# Designing a minibinder against the ribonuclease P protein

The surface this binder covers is an exposed β-sheet, rich in hydrophobic side chains and bordered by helices and loops that carry lysines and arginines. It belongs to the protein component of ribonuclease P from Bacteroidota. All the structures and binding changes described here are computed predictions, not laboratory observations.

Target sequence: MRETLPKSEILRSKNTIDLLFKSGTALEEKPIKLLYLLFENTTGIEVGFTVPKKCFKKAHQRNLLRRRMKESFRKNKKHILPHLLSKNIQLKIFFIYTSSQTTDYKTIEHKIIVLLQRLIKVV

Starting binder, 64 residues: QDFYYDPTEEEVEDFFSDIEFYNDDGEYVYGDPEASARFFGLDEEELESFMYKFYNFIMYLVFN

Here is the predicted structure of the unmutated complex.
């Protein structure tokens, strides 16, 4: 057998990507959108954060908002981790800032808390 | 495509270079094409096609 990757692994990876685009795995609490991927038979959480250049052209502005989202998630992830362990699932979460206006830390944290609460209800 | 953007290669590469990823332990993994591939569970051949689709999808979400 000369194949480097099993066909079933290739198909599952491709199906996961197609499901991301088709399943509507996005949640929104303006100015933040959350996309997620769910994996069974493992547990844990991984996150990514982005502030698109089209929203803010200066890197320090984008870094500030990413840091606010990251700190908000770091402080509040404890509310979802027991649920993931109980269900034996892993989440990969992607937070997207969707406004060209800055938002203070307290508002960002509130929105992320609500997003995590909504996520718990659907996973 | 269902939306407006026809991005340049540079725009797509810049987008993925500017993403910050973190694992379960909170350890920072600086955004780059390899980190993006690991995050999305893709091999190198799938990554380029996915990057254009994902970029367009994200820009659609940002502006709509």
């Amino acid at each position: 057998m000369r194949e480097t990757l099993p066909k079933s692994e290739i198909l599952r990876s491709k199906n996961t990507i197609d499901l991301l685009f088709k399943s509507g795995t996005a949640l929104e609490e303006k100015p933040i959108k959350l996309l997620y991927l769910l994996f069974e038979n493992t547990t844990g959480i991984e996150v990514g954060f982005t502030v698109p250049k089209k929203c803010f052209k200066k890197a320090h502005q984008r870094n500030l908002l990413r840091r606010r989202m990251k700190e908000s998630f770091r402080k509040n992830k404890k509310h979802i981790l027991p649920h993931l362990l109980s269900k034996n699932i892993q989440l990969k979460i992607f937070f997207i800032y969707t406004s060209s206006q800055t938002t203070d830390y307290k508002t960002i944290e509130h929105k992320i808390i609500v997003l995590l609460q909504r996520l718990i209800k659907v996973v | 495509q269902d939306f407006y953007y026809d991005p340049t290669e540079e725009e797509v590469e810049d987008f993925f270079s500017d993403i910050e990823f973190y694992n379960d332990d909170g350890e920072y993994v600086y955004g780059d094409p390899e980190a993006s591939a690991r995050f999305f569970g893709l091999d190198e051949e799938e990554l380029e096609s996915f990057m254009y689709k994902f970029y367009n999808f994200i820009m659609y979400l940002v502006f709509n």

The binder pairs a short strand with the target's V47 and F49, lays its third helix across the target's L20, F21, L35 and F94, and offers acidic side chains to the target's K53, R62 and R66. Each round alters the working design, the best one so far, and is judged against it. Changes always refer to binder residues.

## Round 1: Y22I and I58V

Y22, on the binder's strand, pairs backbones with the target's V47, packs against V47, F49 and K70, and hydrogen-bonds to K70. I58, in the third helix, touches the target's F94 and I96. True or false: shrinking both strengthens predicted binding.

Result: True, predicted binding improves, and both changes are kept. I22 now touches only the target's V47, and V58 only I96, so the contacts do not explain the gain. Isoleucine's preference for strands may help, but neither change is tested alone.

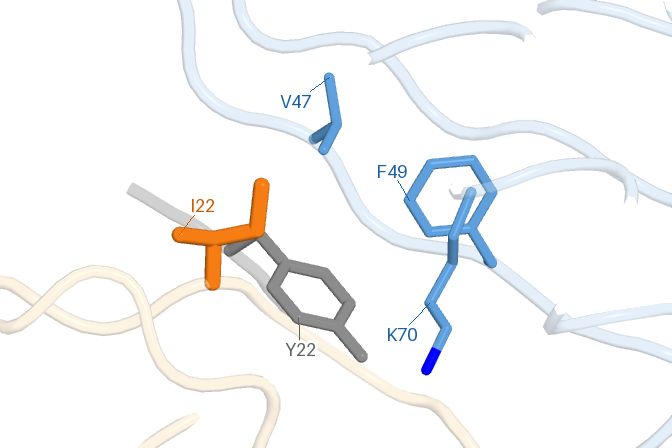
Y22I beside the target's V47, F49 and K70, with the old side chain gray, the new one orange and target residues blue. Each close-up shows one of several predicted models, with close polar atoms joined by dashes; a bond that most other predictions lack is treated as absent in the text.

## Round 2: I19Y

I19, in the loop just before the binder's strand, rests on the target's F94. What would you expect from a tyrosine here?

Result: Expect much weaker binding. The model can no longer place the binder with confidence, and I19 stays. The space beside the target's sheet is probably too tight for a large ring.

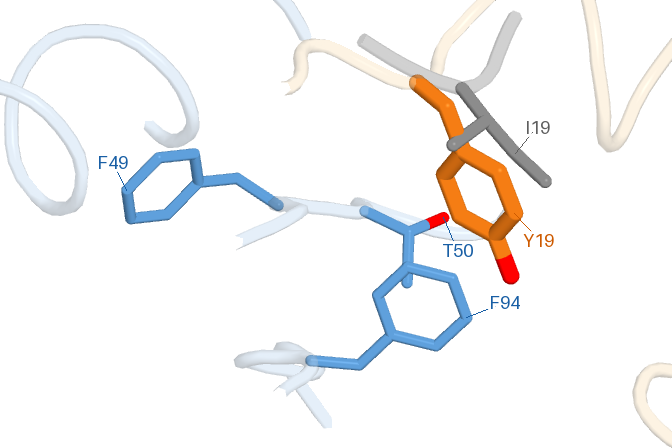
I19Y with the target's F49, T50 and F94.

## Round 3: Y30K and F54A

The binder's loop residue Y30 only grazes the target's N63 and R66. F54, in the third helix, lies against the target's F21, L35 and F94. Is the version with Y30K and F54A predicted to be a better binder?

Result: No, it is predicted to be far poorer, with no reliable bound arrangement, and is dropped. Alanine could leave a hydrophobic cavity, and lysine brings positive charge near an arginine. Either might be responsible.

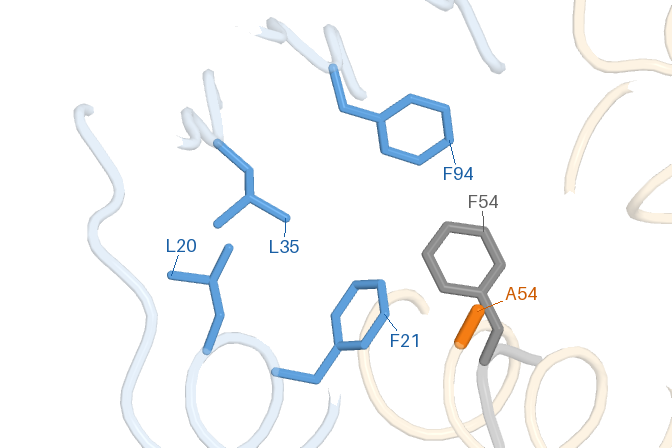
F54A with the target's L20, F21, L35 and F94.

## Round 4: Y28E

Y28, in a binder loop, leans on the target's F49 and K70. How does a glutamate here change predicted affinity?

Result: It probably raises it, and Y28E joins the working design. E28 forms salt bridges with the target's K70 and R74, which seem to outweigh the lost ring and the like charge of the target's nearby E71. The binder's D24 also regains a hydrogen bond to the target's I45 backbone, lost in round 1.

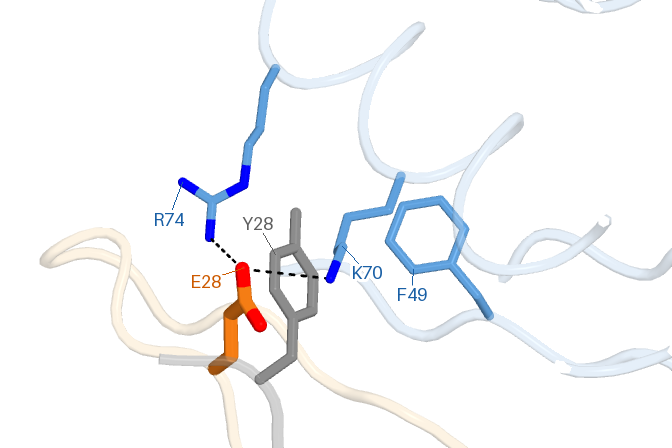
Y28E with the target's F49, K70 and R74.

## Round 5: F15Y, D18W and I22M

In the binder's first helix, F15 touches the target's T50, and D18 forms salt bridges with R62 and R66. I22 now pairs backbones with the target's V47 and packs against V47, F49, K70 and R74. True or false: these three changes strengthen predicted binding.

Result: False; predicted binding gets much weaker, no trustworthy complex emerges, and the set is discarded. Tryptophan cannot replace aspartate's salt bridges, which makes D18W a plausible suspect, though the other two may contribute.

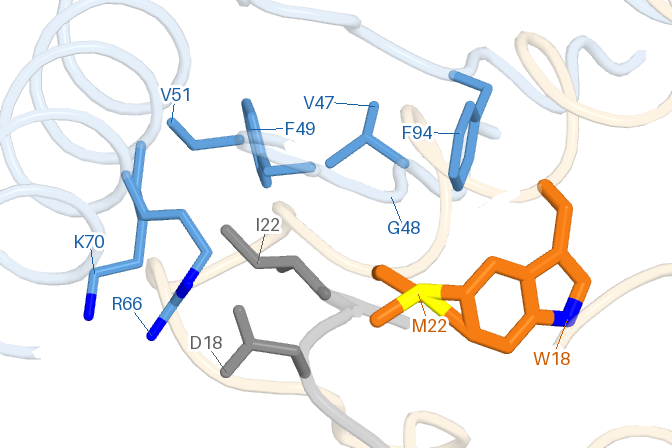
I22M and D18W, laid onto the earlier design's pose, near the target's V47, F49, R66 and K70.

## Round 6: F39L and F63W

F39, in the binder's second helix, covers the target's E46, V47 and K92, and its backbone hydrogen-bonds to K92. F63, late in the third helix, touches the target's K54. What would you expect from making the first smaller and the second larger?

Result: Expect far weaker binding. The binder's placement becomes uncertain, so both phenylalanines remain. Leucine may cover the sheet less well than a flat ring, or tryptophan may be too bulky; this pair cannot tell us which.

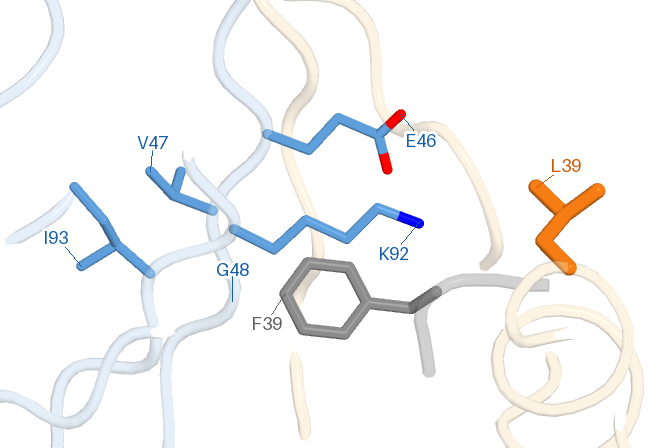
F39L, laid onto the earlier design's pose, near the target's E46, V47 and K92.

## Round 7: G41S, F54M and F57E

The binder's loop residue G41 began with a backbone hydrogen bond to the target's S13, lost in round 1. F54 now touches the target's L20, L35 and F94, and F57, a helical turn along, touches F21 and L35. Does the model make this triple variant a better binder?

Result: No, it comes out far poorer and is set aside. S41 hydrogen-bonds to the target's K92, but M54 reaches only the target's F21 and F94, and E57 only F21. Uncovering L35 and placing a charge on a hydrophobic patch are likely costs, though no single change can be blamed.

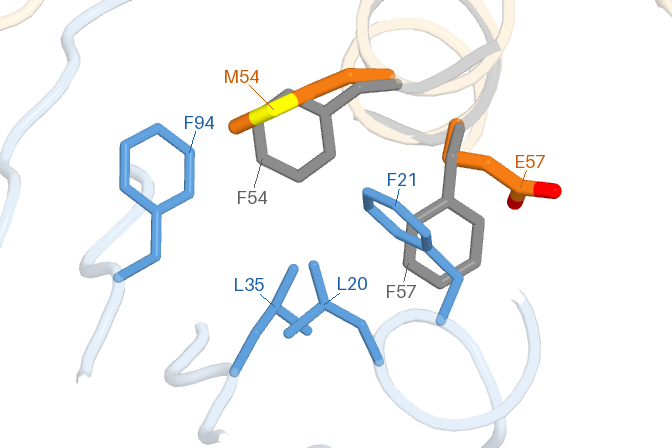
F54M and F57E with the target's L20, F21, L35 and F94.

## Round 8: F40L

F40, in the binder's second helix, makes only glancing contact with the target's S13, I17, L20 and L37. How does leucine change predicted affinity?

Result: It lowers it sharply, so F40 stays. L40 brushes the target's T16, L37 and K92, while elsewhere the binder's F54 leaves L35 and its F15 leaves T50. The ring may brace the binder's shape, so a lightly contacting residue can still matter.

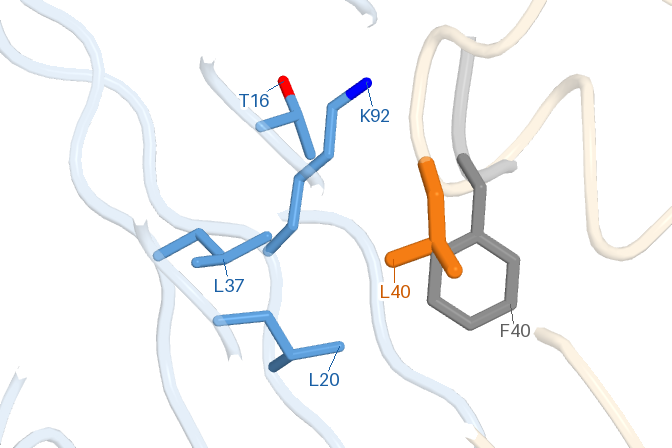
F40L with the target's T16, L20, L37 and K92.

## Round 9: D24E

D24, in the loop after the binder's strand, touches the target's G44 and hydrogen-bonds to the backbone of I45. True or false: lengthening it by one carbon strengthens predicted binding.

Result: True, predicted binding improves, and D24E is adopted. E24 trades those contacts for packing on the target's E46 and a hydrogen bond to Q90. The extra reach apparently pays, despite bringing two negative charges close.

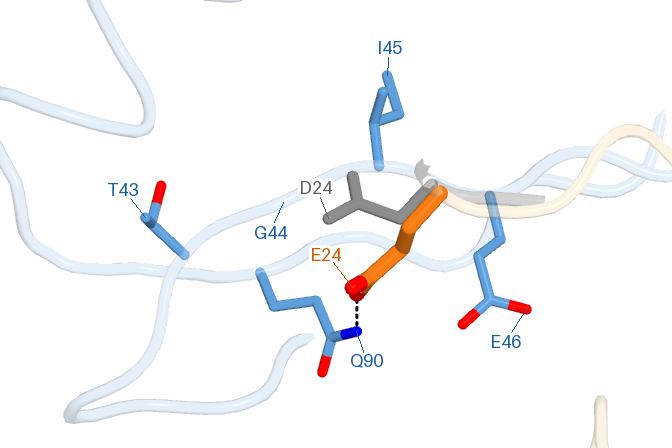
D24E with the target's G44, I45, E46 and Q90.

## Round 10: F57L

The binder's F57 still lies against the target's F21 and L35. What would you expect from leucine at this position?

Result: Expect stronger binding, probably, and F57L is carried forward. L57 holds both contacts and adds the target's L20, while the binder's L61 now reaches A26. Unlike the glutamate in round 7, leucine keeps the site hydrophobic, and it may let the helix settle more snugly than the ring does.

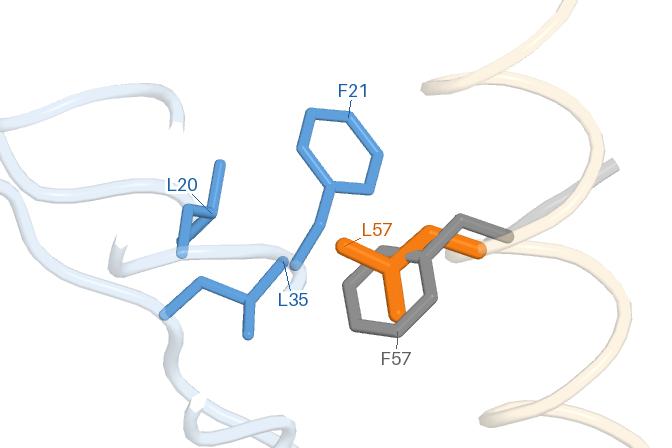
F57L with the target's L20, F21 and L35.

## Round 11: I19V, E20D and S36V

I19 rests on the target's F94. E20, on the binder's strand, pairs backbones with the target's F49 and forms salt bridges with R66 and K70. S36, in the second helix, has no lasting target contact. Is this version predicted to be a better binder?

Result: Yes, it is predicted to be better, and all three are kept. V19 touches the target's G48 as well as F94. D20 preserves the pairing and salt bridges and adds packing on F49 and R66, while V36 stays off the target. Shorter side chains may allow a closer fit, consistent with round 2, but the credit cannot be divided.

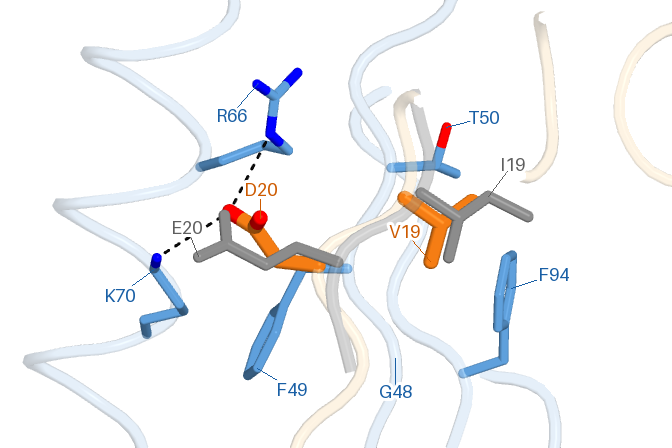
E20D and I19V with the target's G48, F49, R66, K70 and F94.

## Round 12: D25E and F63D

D25 sits in a binder loop without a steady partner on the target, and F63 touches the target's K54. How do these two changes affect predicted affinity?

Result: They probably leave it unchanged, and neither is kept. E25 finds no partner, while D63 forms a salt bridge with the target's K54. That charge pair may be worth about as much as the packing it replaces.

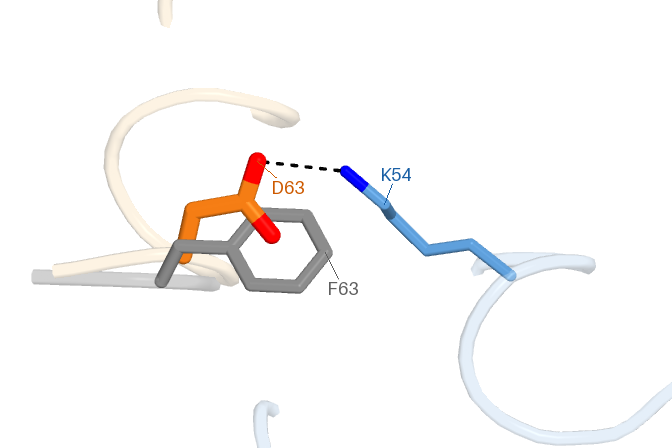
F63D with the target's K54.

## Round 13: S49D

S49, in the binder's third helix, has no persistent contact with the target. True or false: aspartate here strengthens predicted binding.

Result: False; predicted binding is essentially unchanged, and S49 stays. D49 makes no steady contact either. Negative charge seems to offer little without a partner in reach.

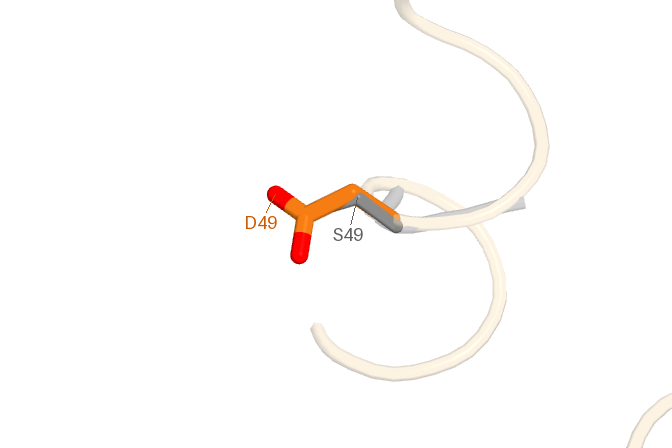
S49D, with no target residue close enough to draw.

## Round 14: V29E

The binder's loop residue V29 also stays clear of the target. What would you expect from glutamate?

Result: Expect weaker binding, likely, so V29 remains. E29 does not engage the target, yet contacts shift around the binder's strand: V19 loses the target's G48, and D20 stops packing on F49. The effect is presumably indirect, perhaps through the loop's shape.

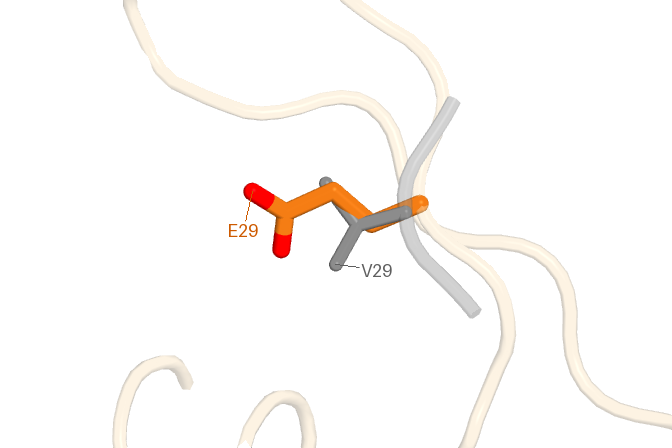
V29E, with no target residue near enough to show.

## Round 15: F39D

The binder's F39 spreads over the target's E46, V47 and K92. Is the aspartate version predicted to be a better binder?

Result: No, it is predicted to be far poorer and is rejected. D39 forms a salt bridge with the target's K92, but gives up the packing and sits near the negative E46. Together with round 6, this suggests that the site prefers a broad ring.

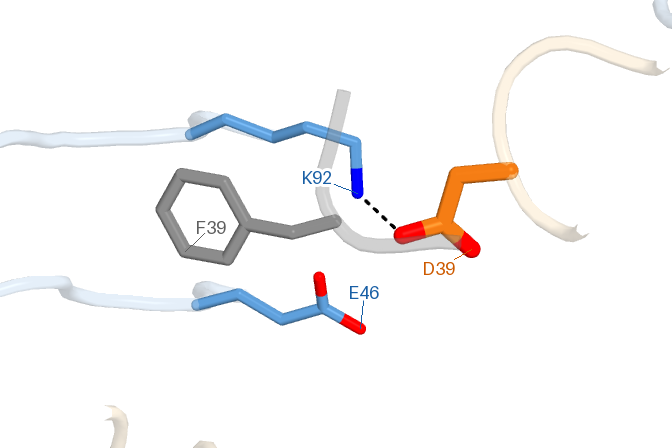
F39D with the target's E46 and K92, the old binder laid onto the new pose.

## Round 16: Y4G and K53R

Y4, in the binder's opening loop, has no regular target contact. K53, in its third helix, packs against the target's F21. How does this pair change predicted affinity?

Result: It probably leaves it unchanged, and the working design stands. G4 stays off the target, and R53 touches the same ring. Lysine and arginine both have long carbon stems, which may serve equally well here.

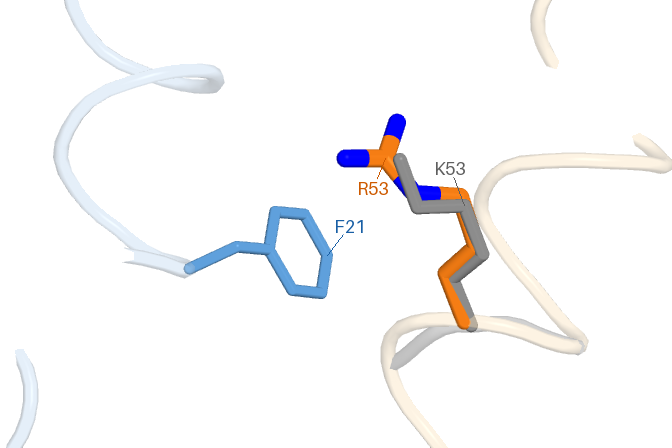
K53R with the target's F21.

## Round 17: L61D

L61, in the binder's third helix, packs against the target's A26, K33 and L35, and its backbone hydrogen-bonds to K33. True or false: aspartate here strengthens predicted binding.

Result: False; predicted binding gets much weaker, and L61 stays. D61 gains a salt bridge with the target's K33 but loses A26, L35 and the backbone bond. As in round 15, a charge pair appears to be a poor trade for broad hydrophobic packing.

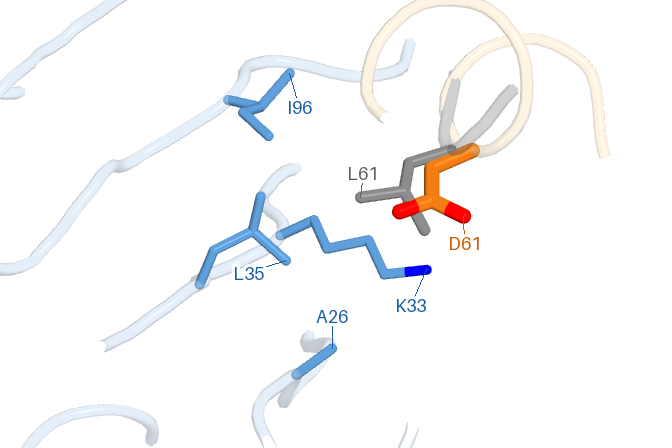
L61D with the target's A26, K33, L35 and I96.

## Round 18: D18E and E28R

The binder's D18 forms salt bridges with the target's R62 and R66, and its E28 with K70. What would you expect from lengthening the first and reversing the charge of the second?

Result: Expect much weaker binding. The model finds no dependable placement, and both changes are dropped. Arginine facing a lysine is likely repulsive, which fits round 4, but the longer E18 may also sit badly.

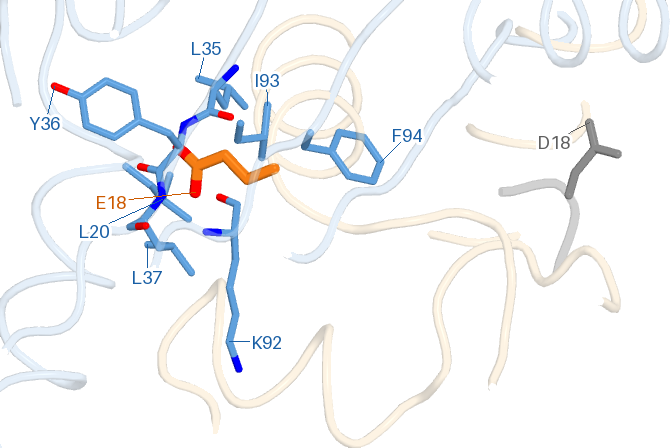
D18E, laid onto the earlier design's pose, with the target's L20, L35, L37, K92 and F94.

## What this target wants from a binder

The best design overall is the one from round 11, carrying I19V, E20D, Y22I, D24E, Y28E, S36V, F57L and I58V. It is predicted to bind far better than the start, with a confidently modelled interface.

Final sequence: QDFYYDPTEEEVEDFFSDVDFINEDGEEVYGDPEAVARFFGLDEEELESFMYKFYNLVMYLVFN

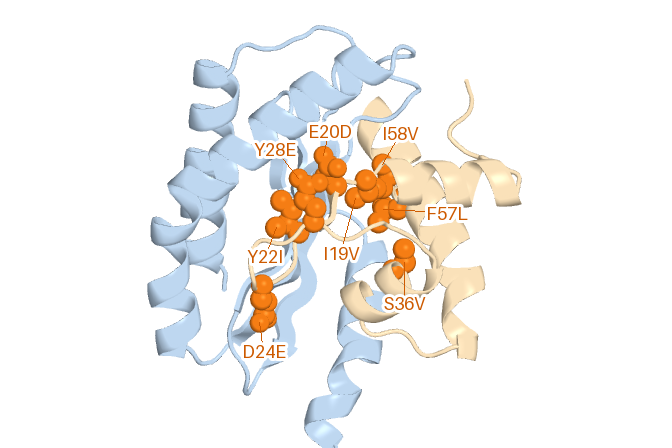
The final complex, with the target pale blue, the binder pale orange and side chains that differ from the start as orange spheres.

The predictions favor hydrophobic cover for the target's I17, L20, F21, L35 and F94. The best design supplies it with phenylalanines at binder positions 50 and 54 and leucines at 57 and 61. Phenylalanine is also preferred at 39, over the target's sheet, and at 40. Around the strand that pairs with the target's V47 and F49, compact branched residues at binder positions 19 and 22 fit well, although both arrive alongside other changes.

The predictions also favor acids at binder positions 18, 20 and 28, facing the target's R62, R66 and K70, and glutamate at 24, reaching the target's Q90. Binder positions 4, 25, 49, 53 and 63 appear to tolerate some variation.

They argue against a bulky ring at binder position 19, against trading the packing at 39 or 61 for a salt bridge, and, less certainly, against positive charge facing the target's basic rim. They also caution against assuming that a residue with little target contact, such as the binder's V29 or F40, is free to change.